# Substitutions in a minibinder against a Vibrio atypicus dioxygenase family protein

The target was a DOPA 4,5-dioxygenase family protein from Vibrio atypicus.

Target sequence: MSYPQNNYKNYHAHIYFNNQSQALATRLHAHASSQLGLTVGKINLRPVGPHIDWSFSIEFDHNEFYIVIPWLDEARESLSVLVHAVTDNEYQDHTEYAYWLGEPVSLELSIFKN

Starting binder sequence: NEYSFEGATEEDEAELYAMVDRFIAARAEALRRGASPEELRRLYRRTIEEIKRYARERAEKARREAGQ

Computed backbone of the complex, before any changes:
């Protein structure tokens, strides 16, 4: 499993959590929005799109990569984080152009096939 | 964008992570002083502008060298 490389212009990170780790996820969400001023998605307490576990998203660009990635890797503790490129091919974004911090979780990728 | 398109070399990434280390240290100091969220966001934005300047200057240097 390779560490994220800054090869794309725009990224999403998805932080996965469950009932036991919801407090940590909420703190990360608040930090990303209020301290870093990033665009963050709603905290989802249900599957959304390809994301089976509970999650929220953070949007950042290639200039922000060098702050966001080390912060996420440090602050996530045991949480899994998907970091993927944002291109015009969502399947590739979530497979070929994706990196994991921590243990990968299952994704529902069939929604991107044709 | 040439920075993202070309990818960063190992030397570029070392410089960029050095900028991040300085940001982390400055943020820690600001927190010790009781800095407001607004001050912390300004520090973040200033660091992002440094990164953007580095990327722009790297791209311009590459163009000058290729234009020889």
């Amino acid at each position: 499993m390779s560490y994220p490389q800054n090869n794309y212009k725009n990224y999403h990170a998805h932080i996965y959590f469950n009932n036991q780790s919801q407090a940590l996820a909420t703190r990360l969400h608040a930090h990303a929005s209020s301290q870093l001023g990033l665009t963050v998605g709603k905290i989802n307490l249900r599957p959304v799109g390809p994301h089976i576990d509970w999650s929220f998203s953070i949007e950042f660009d290639h200039n922000e990569f060098y702050i966001v990635i080390p912060w996420l890797d440090e602050a996530r503790e045991s949480l899994s984080v998907l970091v993927h490129a944002v291109t015009d091919n969502e399947y590739q974004d979530h497979t070929e152009y994706a990196y994991w911090l921590g243990e990968p979780v299952s994704l529902e990728l069939s929604i991107f096939k044709n | 964008n040439e920075y993202s398109f070309e990818g960063a070399t190992e030397e570029d990434e070392a410089e960029l992570y050095a900028m991040v280390d300085r940001f982390i240290a400055a943020r820690a100091e600001a927190l010790r002083r009781g800095a407001s969220p607004e001050e912390l966001r300004r520090l973040y934005r200033r660091t992002i502008e440094e990164i953007k300047r580095y990327a722009r200057e790297r791209a311009e240097k590459a163009r000058r060298e290729a234009g020889q």

All structures and binding effects described here are computed predictions, and none was measured.

## 1. Design I48L

With I48L applied to the starting binder, predicted binding was greatly enhanced. The starting binder had no reliable placement on the target, whereas Leu48, in the binder's second helix, now rested against the target's Asn63 and Glu64. Leucine branches farther from the backbone than isoleucine and favors helices more, so it may have improved both the local fit and the helix's stability. This became the working design.

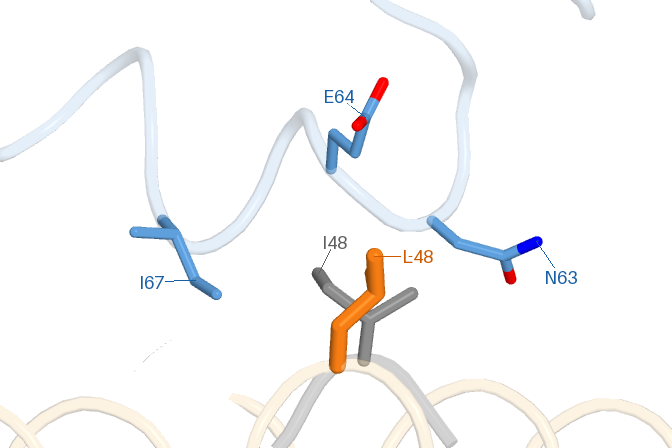
I48L with the old side chain in gray, the new one in orange, and the target's Asn63, Glu64 and Ile67 in blue. These views use one predicted model apiece and draw its polar contacts as dashes; the text counts only contacts that most of the models share.

## 2. Design V20D

The working design was altered by V20D, and its predicted grip loosened sharply. Val20, in the binder's first helix, had nestled against the target's Tyr66 and Ile67. With aspartate, the model could not place the binder reliably. Burying a charge against these largely nonpolar side chains was probably too costly, and valine stayed.

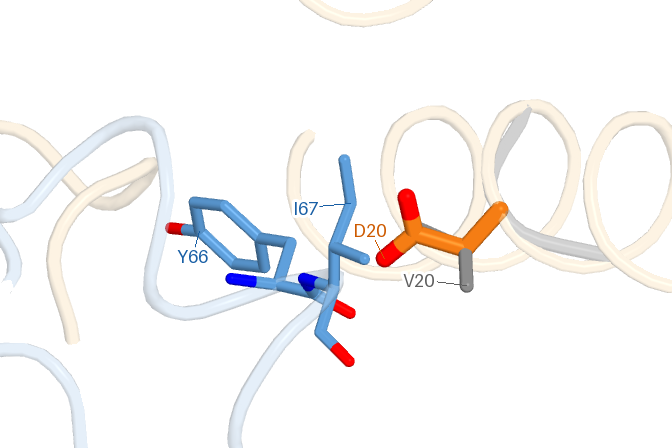
V20D laid onto the working design's pose, with the target's Tyr66 and Ile67.

## 3. Design S4P

The sequence containing S4P was predicted to bind more loosely than the working design. Ser4, in the binder's N-terminal loop, had touched the target's Tyr8, and the variant had no dependable binding position. Proline restricts the backbone and may have distorted a stretch where the binder's Tyr3 and Phe5 made backbone hydrogen bonds to the target. Serine was kept.

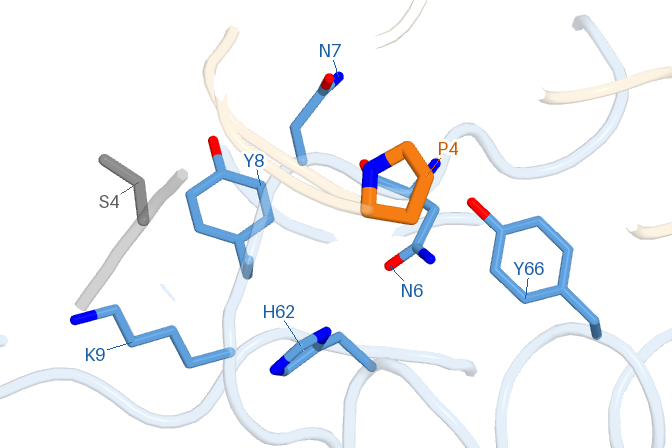
S4P superimposed on the working design's pose, near the target's Asn6 to Lys9, His62 and Tyr66.

## 4. Design I51Y

With I51Y in place, the binder was expected to bind much worse than the working design. Ile51, in its second helix, had fitted against the target's Asn63, Tyr66 and Ile67. The tyrosine version did not dock convincingly, perhaps because a long, rigid ring could not fit a space suited to a compact side chain. The substitution was dropped.

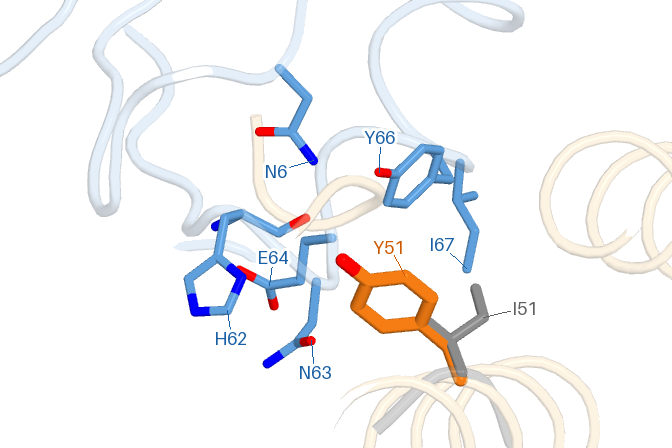
I51Y laid onto the working design's pose, with target residues including Asn63, Tyr66 and Ile67.

## 5. Design L16S

L16S reduced predicted binding relative to the working design. Leu16, in the binder's first helix, had leaned on the target's Tyr66, and serine still reached that residue, though with less nonpolar surface to offer. Farther away, the binder's Arg41 stopped resting against the target's Ser34. Poorer coverage of the ring, perhaps with a small shift of the binder, could explain the decline. Leucine remained.

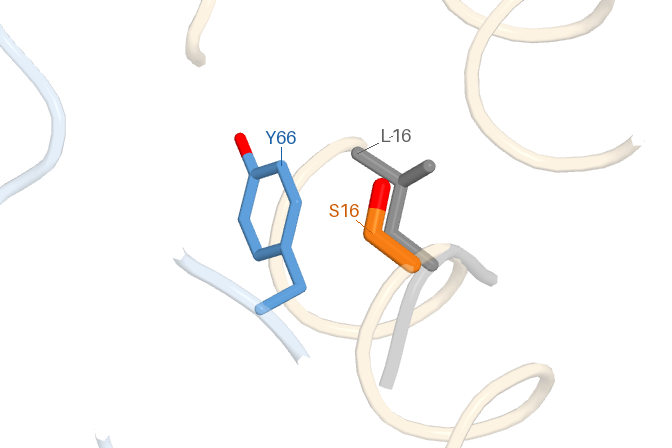
L16S beside the target's Tyr66.

## 6. Design K52E

Altering the working design by K52E greatly loosened its modelled grip. Lys52, in the binder's second helix, had lain against the target's Asn63, and with glutamate the docking became uncertain. That contact alone does not explain so large a loss. One possibility is that the reversed charge was unwelcome near the target's acidic Glu64. Lysine was retained.

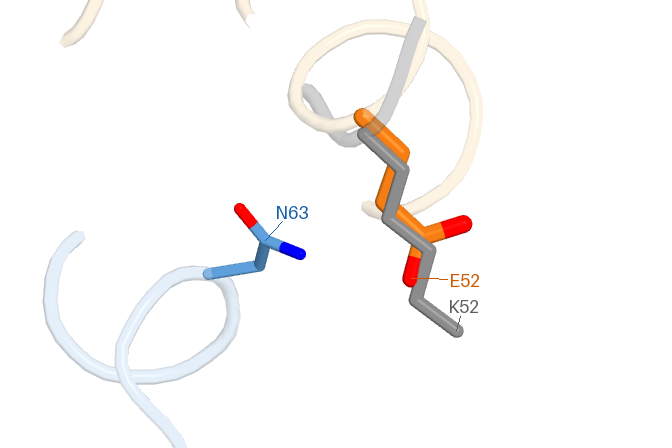
K52E next to the target's Asn63.

## 7. Design Y17N

The sequence containing Y17N bound far more loosely than the working design in the prediction. Tyr17, in the binder's first helix, had met the target's Tyr66 and Pro70, both good partners for an aromatic ring. Asparagine gave no trustworthy complex, probably because it is too short and polar to cover them and is also a poor helix former. Tyrosine stayed.

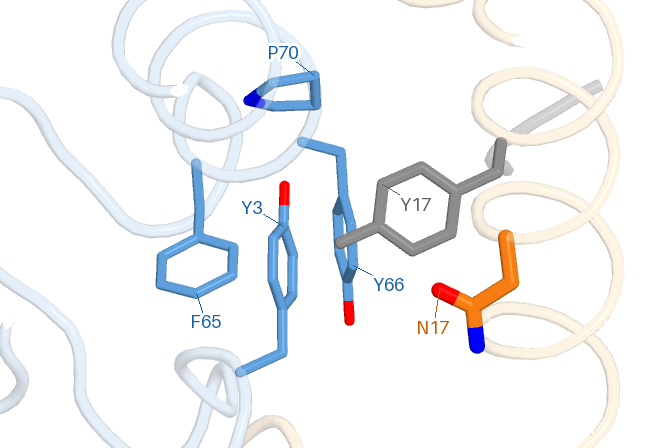
Y17N with the target's Tyr3, Phe65, Tyr66 and Pro70.

## 8. Design R41N

With R41N in place, predicted binding was much worse than the working design's. Arg41, early in the binder's second helix, had hydrogen-bonded to the backbone of the target's Ser34 and lain along Ser34 and Gln35. The variant could not be positioned reliably. Asparagine can also donate hydrogen bonds, but it presumably lacked the reach. It was not carried forward.

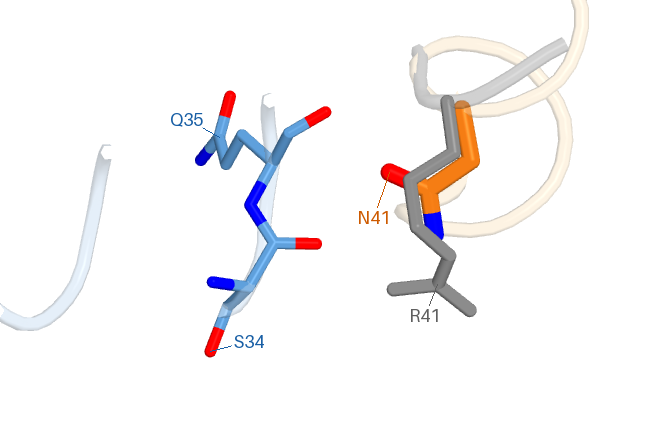
R41N overlaid on the working design's pose, with the target's Ser34 and Gln35.

## 9. Design R41D

With R41D applied to the working design, expected binding was severely reduced. The arginine's contacts with the target's Ser34 and Gln35 again gave way to an uncertain placement. Aspartate is short and cannot donate a side-chain hydrogen bond to a backbone carbonyl. Since neutral asparagine also fared badly, losing arginine's length and positive tip probably mattered more than gaining a negative charge. Arg41 stayed.

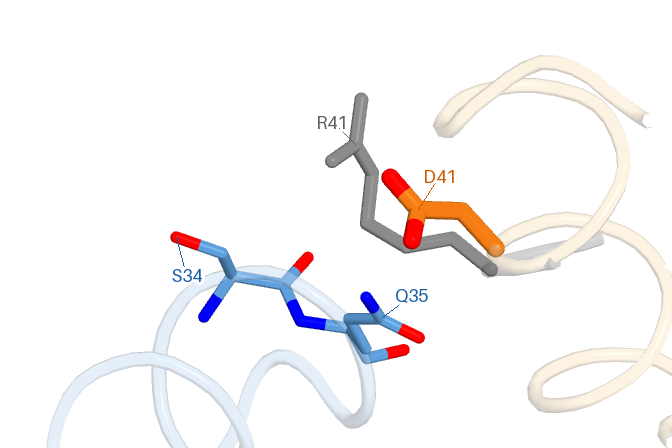
R41D laid onto the working design's pose beside the target's Ser34 and Gln35.

## 10. Design I51G

The working design was altered by I51G, which left its predicted grip far looser. Glycine removed the side chain that had met the target's Asn63, Tyr66 and Ile67, and no convincing complex emerged. It likely left a gap and weakened the binder's second helix. Together with I51Y, this suggested a need for a medium-sized nonpolar residue, and isoleucine was kept.

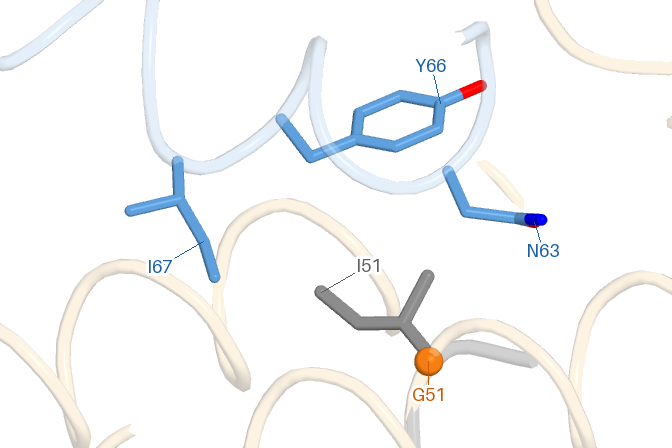
I51G superimposed on the working design's pose, with the target's Asn63, Tyr66 and Ile67.

## 11. Design Y3L

The sequence containing Y3L was modelled as binding much more loosely than the working design. Tyr3, in the binder's N-terminal loop, had shared a backbone hydrogen bond with the target's Lys9 and rested on its Thr87 and Asp88. With leucine, the binder's position was unresolved. Leucine could in principle make the same backbone bond, so the loss probably involved tyrosine's longer, flat side chain. The substitution was discarded.

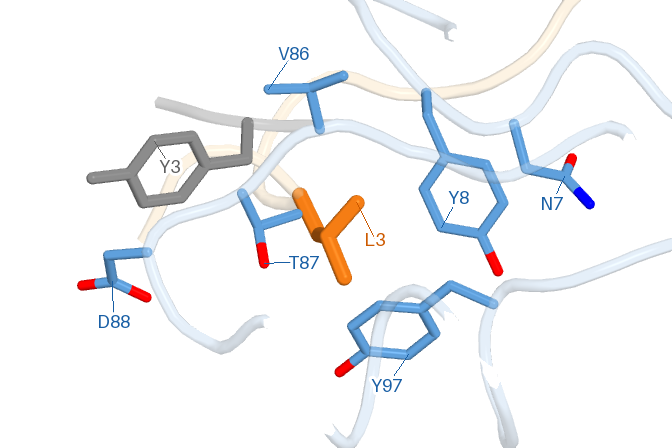
Y3L among the target's Asn7, Tyr8, Val86, Thr87, Asp88 and Tyr97.

## 12. Design F5P

With F5P in place, the binder was predicted to bind worse than the working design. Phe5, in its N-terminal loop, had sat among the target's Asn6, Asn7, Tyr8, Lys9 and His62, with a backbone hydrogen bond to Asn7. Proline, which has neither an aromatic ring nor a backbone NH, made no consistent contact.

The binder's Glu2 and Tyr3 also lost their backbone hydrogen bonds to the target's Lys9, and Tyr3 left the target's Thr87, suggesting that the loop had peeled away. The binder's Glu13 gained contact and a hydrogen bond with the target's Tyr66, apparently too little to compensate. Phenylalanine stayed.

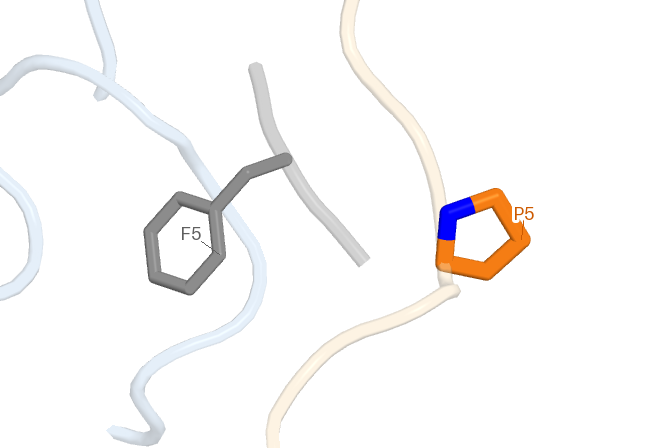
F5P with the old binder laid onto the new pose, where no target residue is close enough to be drawn.

## 13. Design R27V

R27V greatly reduced predicted binding relative to the working design. Arg27, in the binder's first helix, had hydrogen-bonded to the target's His31 and Gln35. Valine is short and has no polar group to replace those bonds, which may be why the variant found no dependable position. Arginine was retained.

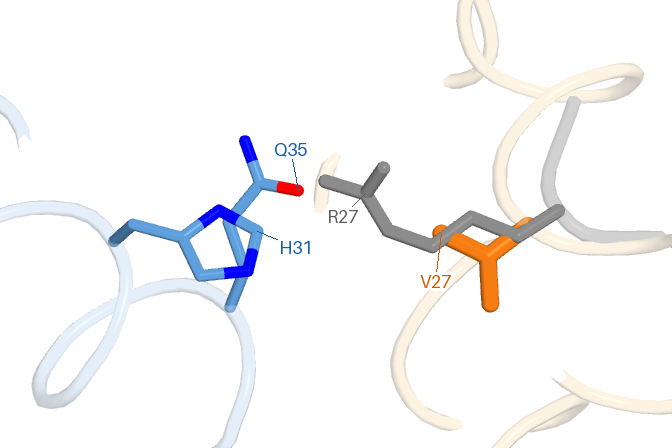
R27V overlaid on the working design's pose, with the target's His31 and Gln35.

## 14. Design Y44L

Altering the working design by Y44L loosened its computed grip considerably. Tyr44, in the binder's second helix, had pressed against the target's Leu36 and Ile67 while hydrogen-bonding to its Glu64. The leucine variant did not dock reliably. It kept the nonpolar character but gave up the ring and hydroxyl, suggesting that greasiness alone was insufficient. Tyrosine remained.

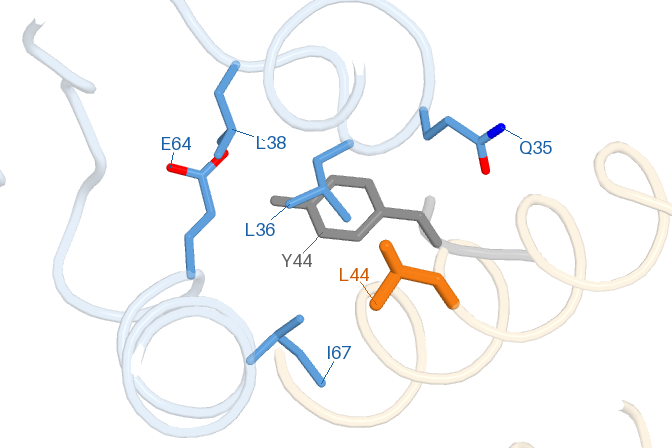
Y44L with the target's Gln35, Leu36, Leu38, Glu64 and Ile67.

## 15. Design F5L

The sequence containing F5L was expected to bind far more loosely than the working design. Where Phe5 had fitted between the target's Asn6 to Lys9 loop and His62, leucine left the whole complex uncertain. It retained the backbone NH that proline lacked, so the missing aromatic ring was the likelier common cause. The substitution was not kept.

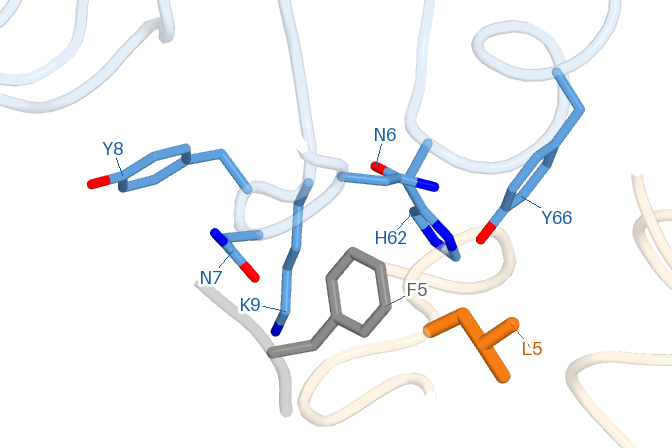
F5L laid onto the working design's pose, near the target's Asn6 to Lys9, His62 and Tyr66.

## 16. Design F5E

With F5E in place, modelled binding was much worse than the working design's. Phe5's contacts around the target's Tyr8 and His62 were again replaced by an unreliable placement. The target's nearby Lys9 might seem a partner for glutamate, but any attraction apparently could not replace the ring. The contacts do not explain why proline had done less harm than leucine or glutamate. Phe5 was retained.

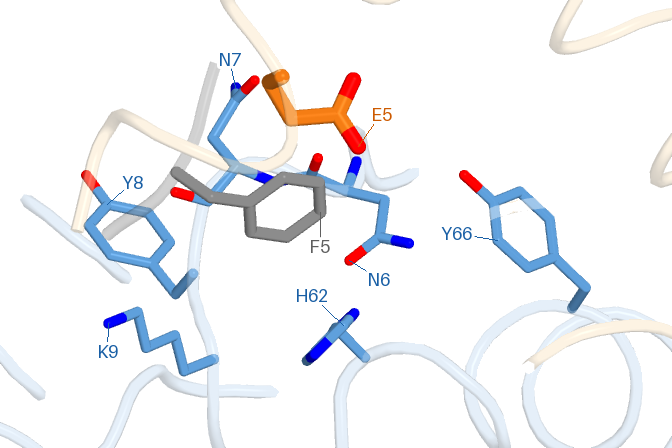
F5E superimposed on the working design's pose, with the target's Asn6 to Lys9, His62 and Tyr66.

## 17. Design Y44Q

With Y44Q applied to the working design, predicted binding fell steeply. Tyr44 had joined the target's Leu36, Ile67 and Glu64, whereas glutamine gave no credible docking. Glutamine offered hydrogen bonding with little nonpolar surface, the reverse of leucine. The two results suggested that the site needed tyrosine's bulk and reach, perhaps along with its hydroxyl, so tyrosine stayed.

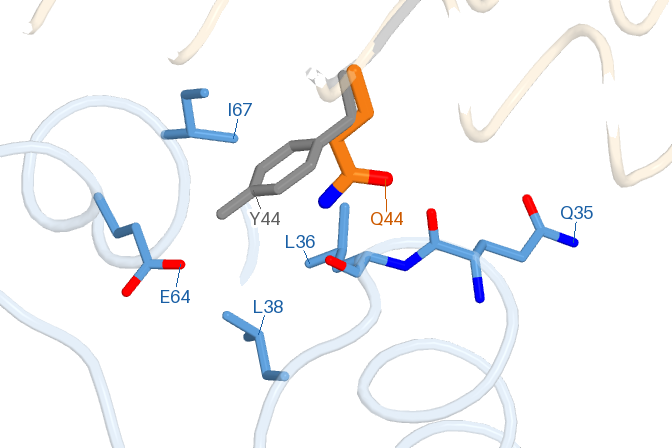
Y44Q among the target's Gln35, Leu36, Leu38, Glu64 and Ile67.

## 18. Design V20E

The working design was altered by V20E, and its expected grip became much looser. Val20's fit against the target's Tyr66 and Ile67 again gave way to an uncertain complex. Glutamate is longer and more helix-friendly than aspartate, yet it too fared badly, pointing to charge on this nonpolar patch as the shared problem. Valine was kept.

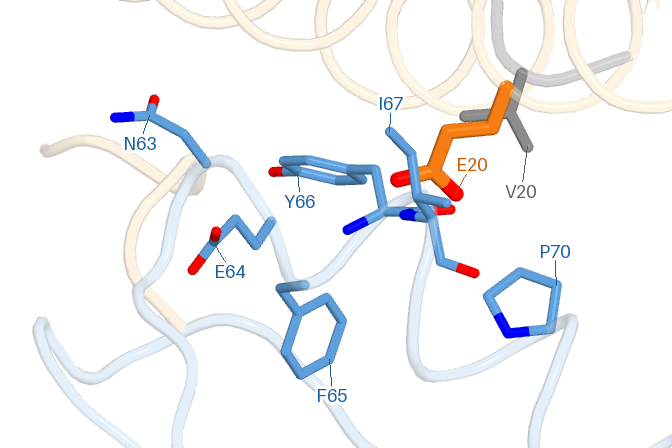
V20E laid onto the working design's pose, with the target's Asn63 to Ile67 and Pro70.

## 19. Design P37D

The sequence containing P37D was predicted to bind far more tightly than the working design. Pro37, near the start of the binder's second helix, had made no lasting contact. Aspartate lay against the target's Ser34 and Gln35 and hydrogen-bonded to Gln35, while the binder's Arg41 gained a backbone-to-backbone hydrogen bond with that same glutamine.

Aspartate is a good hydrogen-bond acceptor and is comfortable at a helix's N-terminal end. It probably helped secure this polar edge of the interface, and removing proline may also have let the helix settle closer. The substitution was carried forward.

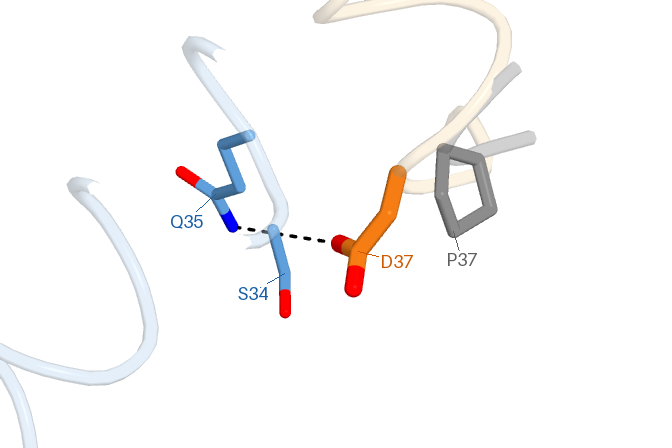
P37D beside the target's Ser34 and Gln35.

## What the target wants from a binder

The best design overall combined I48L and P37D. It was predicted to bind far better than the starting binder, and its interface was modelled with confidence.

Final binder sequence: NEYSFEGATEEDEAELYAMVDRFIAARAEALRRGASDEELRRLYRRTLEEIKRYARERAEKARREAGQ

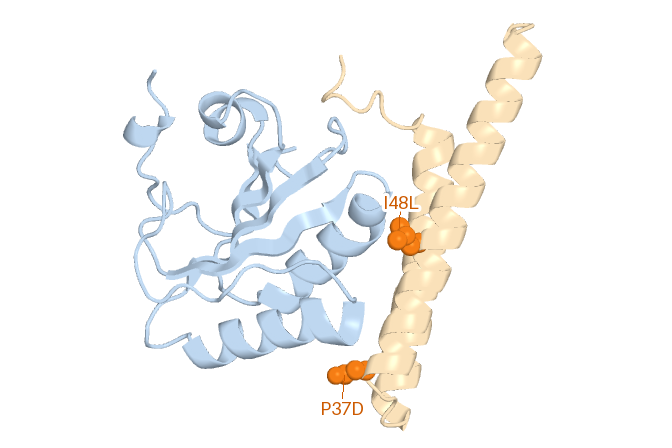
The final complex, with the target in pale blue, the binder in pale orange, and the side chains that differ from the start as orange spheres.

The predictions favor nonpolar cover for the target's helical patch at Tyr66 and Ile67, supplied by the binder's Leu16, Tyr17, Val20 and medium-sized Ile51. The binder's Glu13, Phe23 and Thr47 also touched this patch, but were never varied. Next to it, the target's Asn63 and Glu64 were better served by leucine than isoleucine at binder position 48, and by lysine than glutamate at 52. Tyrosine was favored at binder position 44, where it combined contact with the target's Leu36, Leu38 and Ile67 with a hydrogen bond to Glu64.

Around the target's Ser34 and Gln35, the predictions favor hydrogen-bonding side chains of suitable length: long arginines at binder positions 27 and 41, and a short aspartate at 37. Along the target's Asn6 to Lys9 loop, they favor a binder segment able to pair backbone to backbone, with Tyr3 reaching the target's Thr87 and Asp88 and Phe5 reaching its Tyr8 and His62.

On these predictions, the things to avoid in the binder are acids at 20, 41 or 52, a small polar residue at 16, proline at 4 or 5, a much larger or smaller residue at 51, short replacements for the arginines at 27 and 41, and loss of the aromatic rings at 3, 5, 17 or 44.